Designing a minibinder against a DUF6933 protein

The target is a DUF6933 domain-containing protein from Echinicola jeungdonensis, and the sequence used may be just one of its domains.

Target sequence: MKKIIIKGYFMANIYCTKKLEKLIGKKNMAANPSENLLGNWNANIFTFKQRKCLILVNEETYYSVLFLDVLKADILNFHHLFYERLIEQLTYDHIHFPHEYSPKILNDLQPIFLPTNNNRRILGVMNQFISDTVFHIDYFFEGKLADVDVSFINNKLTTDLVKALMVKGEGDTWTNGQPITAMKTKISECCHP

Starting binder, a helical design of 63 residues: MLSKEEVEEKIEEMRELDKIAKKNPPGSPIENAAFSRIMYLYRILQSKNGFTAKEVFKMLKRR

The site is mostly helical. Its main stretch runs from Gln128 to Phe141, mixing aromatic side chains with polar and acidic ones, and Phe152, Lys156 and Asp160 lie nearby. Every structure here comes from a model, and every effect on binding is predicted from those modelled interfaces rather than measured. Each variant is compared with the incumbent, the best design so far.

What does D18S do in the binder's first helix?

Result: It is predicted to improve binding and becomes the incumbent. Asp18 hydrogen-bonds to target Tyr139; serine keeps that bond and also nestles against the tyrosine. A small, neutral hydroxyl probably suits this aromatic neighbor better than a carboxylate. Elsewhere, binder Glu31 gains a salt bridge to target Lys156, which binder Phe35 now touches too.

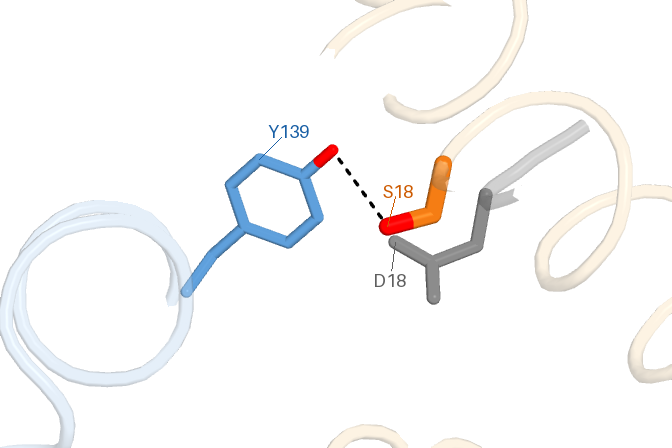
D18S beside target Tyr139, with the old side chain gray, the new one orange and target residues blue. In every panel, a dashed line is a polar contact in that particular model; the text goes by what most predictions agree on, which may be fewer bonds.

How does L60Q fare in the third helix?

Result: Predicted binding is sharply reduced. Leu60 rests against target Tyr139, whereas the glutamine variant cannot be placed reliably on the target. Losing a nonpolar partner for the ring is a plausible but uncertain cause.

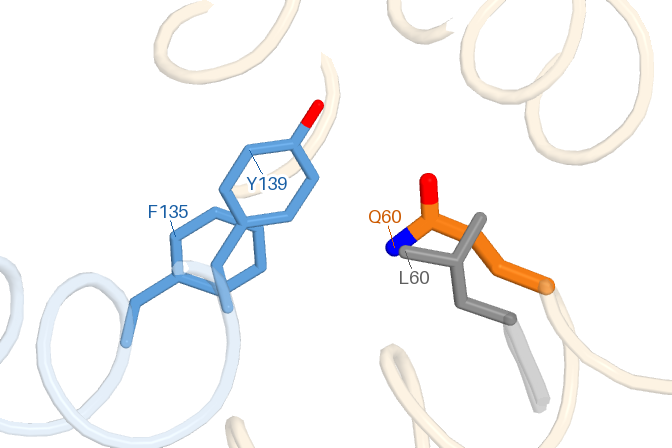
L60Q with target Phe135 and Tyr139.

What follows from M14S in the first helix?

Result: This mutation is predicted to impair binding severely. Met14 only grazes target Phe135, and serine makes no consistent contact, while binder Tyr42 gains a hydrogen bond to the backbone of target Ser131. These small shifts hardly explain the loss; methionine may help support the binder's own fold.

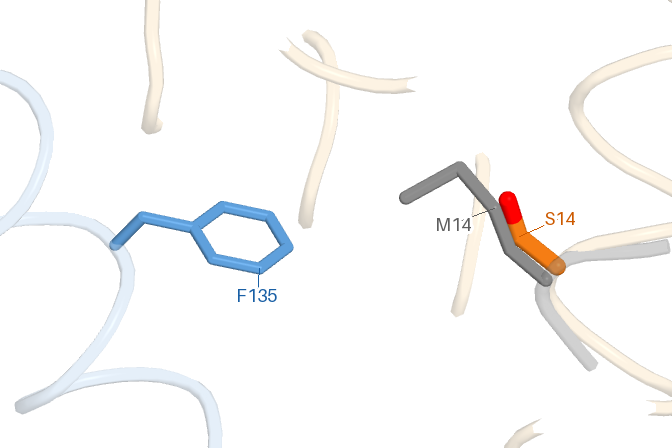
M14S near target Phe135.

What about K61R, near the binder's C-terminus?

Result: Predicted binding is greatly reduced, although the positive charge is preserved. Lys61 has no lasting contact with the target, and arginine merely brushes target Glu142. The contacts leave this drop unexplained.

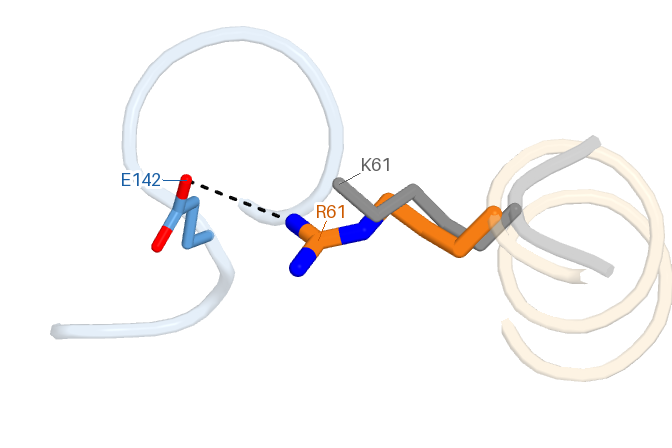
K61R near target Glu142.

What happens with F57N in the third helix?

Result: The variant is predicted to impair binding heavily. Phe57 lies against target Asp138 and Tyr139, but with asparagine the model finds no dependable arrangement of the complex. A polar amide may be a poor cover for this patch.

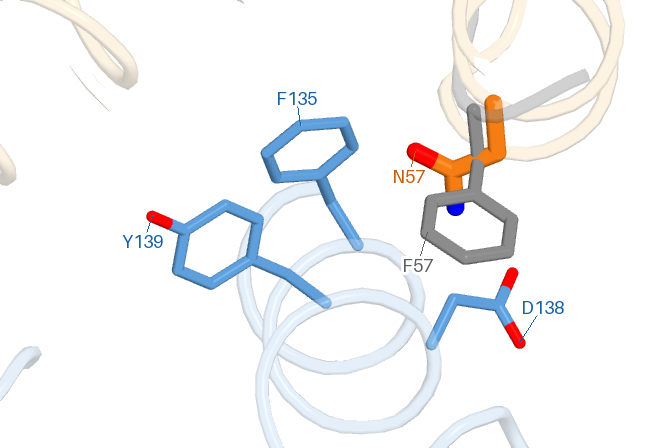
F57N, laid onto the earlier design's pose, with target Phe135, Asp138 and Tyr139.

How does L60I compare in the third helix?

Result: Predicted binding is strongly reduced. Isoleucine contacts target Phe135 instead of Tyr139, and binder Val56 loses its own contact with Phe135. Taken with L60Q, this suggests that the position needs leucine's shape as well as its nonpolar character.

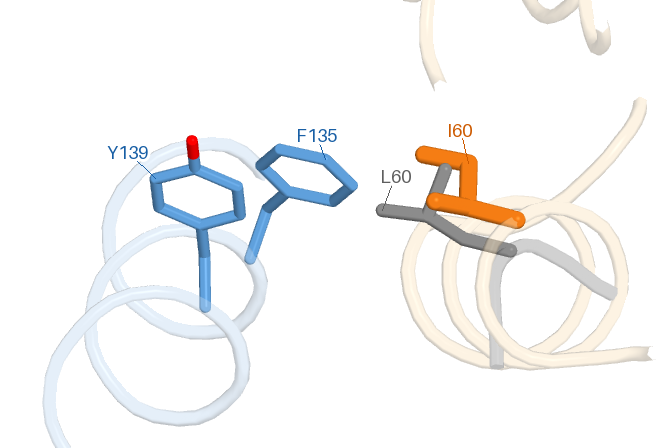
L60I with target Phe135 and Tyr139.

What is the effect of P26R, in the loop after the first helix?

Result: Predicted binding is improved, and the variant takes over as incumbent, with Ser18 carried along. Pro26 touches only target Phe152. Arginine keeps that contact, lies against target Phe140 and hydrogen-bonds to its backbone. Its length and flat guanidinium group likely let it combine ring contact with hydrogen bonding.

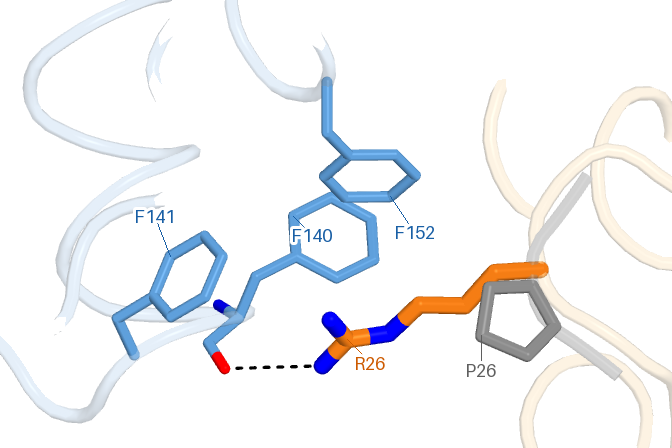
P26R with target Phe140, Phe141 and Phe152.

What does F57V do in the third helix?

Result: Predicted binding is essentially unchanged, so Phe57 stays. Valine retains the contacts with target Asp138 and Tyr139 and adds Phe135. Elsewhere, binder Asn32 meets target Thr159, and binder Ser36 and Lys61 gain hydrogen bonds to target Asp160 and the Tyr139 backbone, respectively. Against that, binder Lys22 and Ile38 leave Tyr139, and Arg26 loses its backbone bond. Set beside F57N, this suggests that nonpolar character matters more here than a ring.

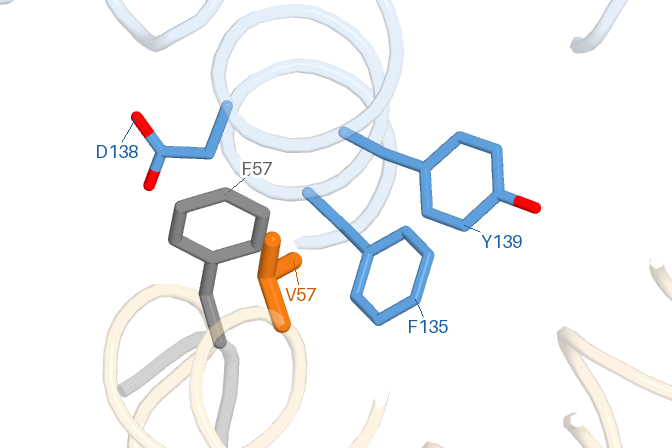
F57V with target Phe135, Asp138 and Tyr139.

How does R26K fare in the loop?

Result: It is predicted to impair binding. Lysine still touches target Phe152 but gives up both the contact with Phe140 and the bond to its backbone. Charge alone seems insufficient, since proline and lysine both miss Phe140 and both trail arginine.

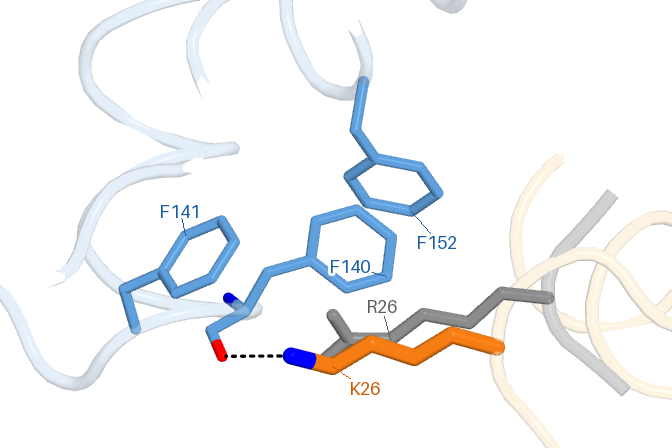
R26K with target Phe140, Phe141 and Phe152.

What comes of Y42L in the second helix?

Result: The mutation is predicted to improve binding and joins Ser18 and Arg26 in the incumbent. Tyr42 hydrogen-bonds to target Ser131 and leans on Phe135; leucine keeps only the Phe135 contact. Binder Arg26 now reaches target Phe141 and binder Lys54 meets Val134, while binder Ala53 and Val56 draw back from the target. A smaller nonpolar side chain may let the helices settle more favorably, outweighing the lost bond.

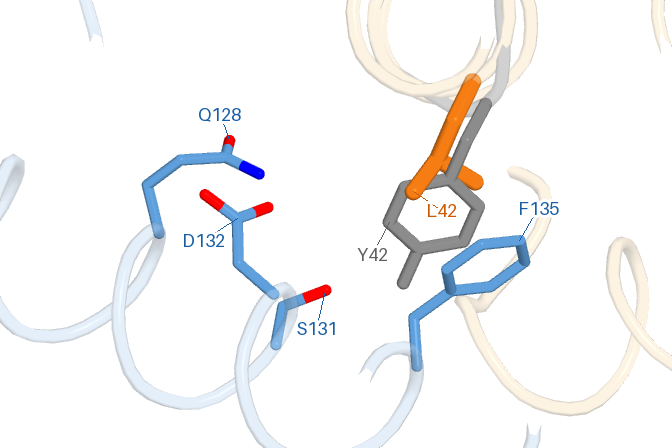
Y42L with target Gln128, Ser131, Asp132 and Phe135.

What about A53H in the third helix?

Result: Predicted binding is reduced by a wide margin. Ala53 just skims target Ser131 and Phe135, whereas histidine presses against Val134 and Phe135. However, binder Gln46 loses its hydrogen bonds to target Gln128 and Ser131, and binder Lys54 leaves Val134. The added bulk probably pushes these neighbors out of position.

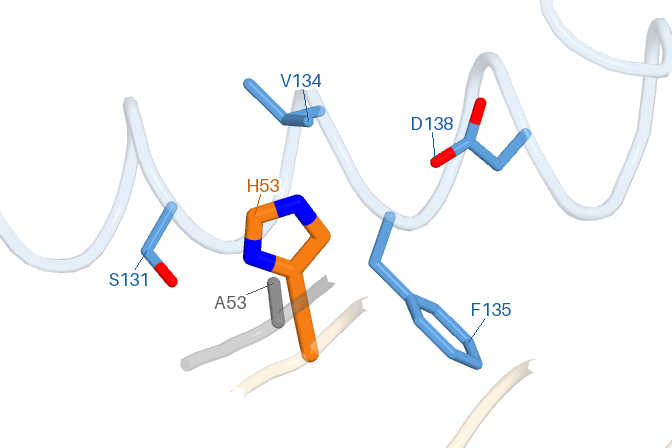
A53H with target Ser131, Val134, Phe135 and Asp138.

What does M39F do in the second helix?

Result: It is predicted to impair binding substantially. Phenylalanine touches the same target residues as methionine: Asp132, Phe135 and His136. Yet binder Ser18 and Arg26 lose their hydrogen bonds, and binder Phe35 parts from target Phe135 as Leu60 moves onto it. A rigid ring may disturb a fit that flexible methionine accommodates.

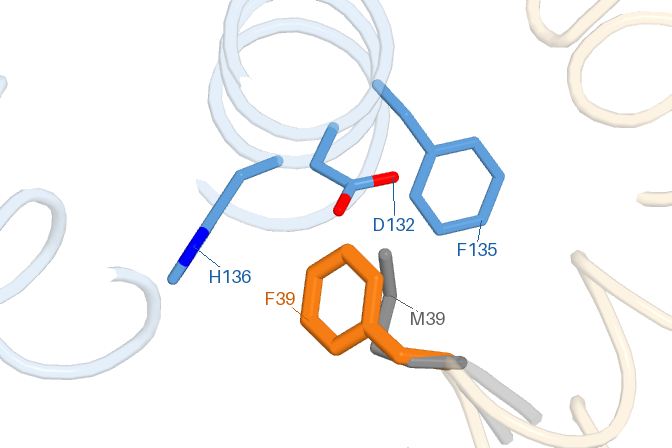
M39F with target Asp132, Phe135 and His136.

How does E31Q fare, early in the second helix?

Result: Predicted binding is steeply reduced. Glu31 forms a salt bridge with target Lys156, which neutral glutamine cannot do. The charge pair is probably important, though the variant's placement is too uncertain to show what else changes.

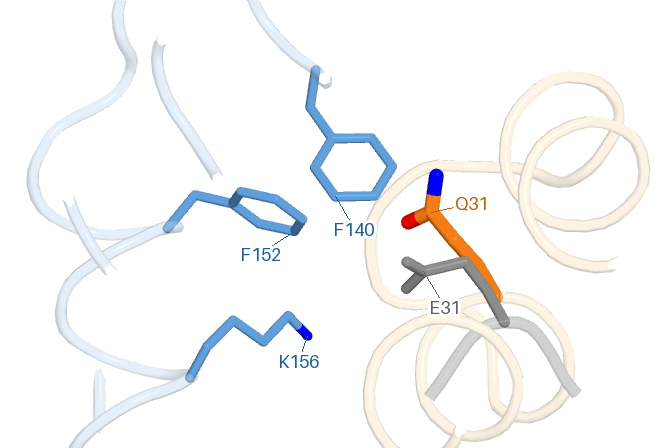
E31Q with target Phe140, Phe152 and Lys156.

What happens with S18G in the first helix?

Result: Predicted binding is greatly reduced. Serine's hydrogen bond and close fit with target Tyr139 give way to a faint touch. Binder Lys22 and Phe57 also leave Tyr139, and Arg26 stops lying against Phe140, while binder Ala53 and Leu60 gain contact with target Phe135. Smallness alone thus seems not to explain serine's advantage over aspartate. The hydroxyl likely matters, and glycine may also loosen the helix.

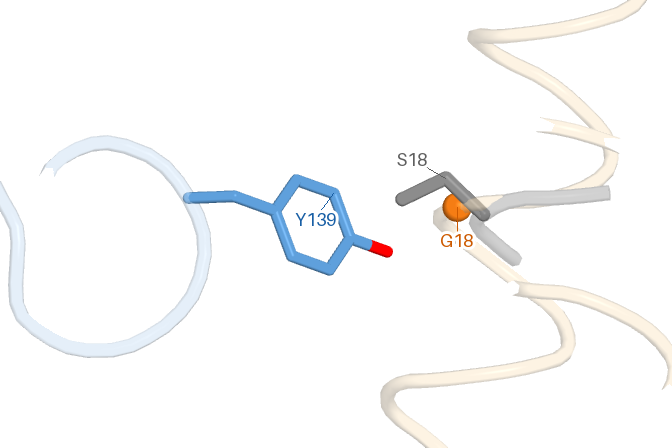
S18G beside target Tyr139.

What is the effect of Y40F in the second helix?

Result: Predicted binding is about the same, and the incumbent stands. Neither ring makes sustained contact with the target, so the hydroxyl appears to contribute little.

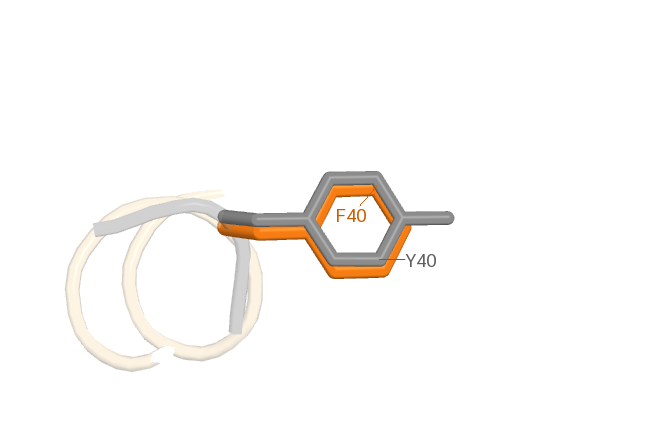
Y40F, with no target residue close enough to be drawn.

The best design overall is D18S+P26R+Y42L. Its predicted binding is far better than the starting binder's, and its interface is modelled with confidence.

Final sequence: MLSKEEVEEKIEEMRELSKIAKKNPRGSPIENAAFSRIMYLLRILQSKNGFTAKEVFKMLKRR

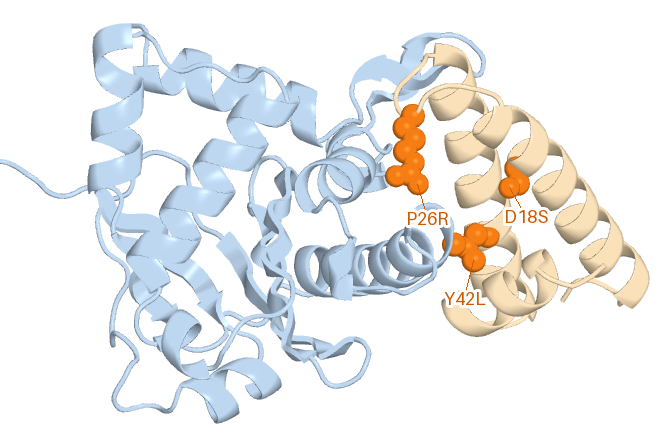
The whole final complex, with the target pale blue, the binder pale orange and side chains that differ from the start as orange spheres.

The predictions favor a binder that covers target Phe135 and Tyr139 with well-fitted nonpolar side chains. Binder Phe35 and Ile38 touch both rings, though neither position was varied. Around them, the preferred residues are flexible methionine at 39, leucine at 42 and 60, and phenylalanine or valine at 57.

Polar contacts frame this core. The predictions favor serine at binder position 18 for target Tyr139, arginine at 26 for Phe140 and the neighboring rings, and glutamate at 31 for Lys156. In the final model, binder Arg43 also pairs with target Asp132 and Asp160, binder Lys54 pairs with Asp138, and binder Gln46 bonds to Gln128 and Ser131.

The changes to avoid are polar amides at binder positions 57 and 60, isoleucine at 60, bulky rings at 39 and 53, glycine at 18, lysine at 26 and loss of the charge at 31. Met14 and Lys61 are also best kept, despite having little or no contact with the target.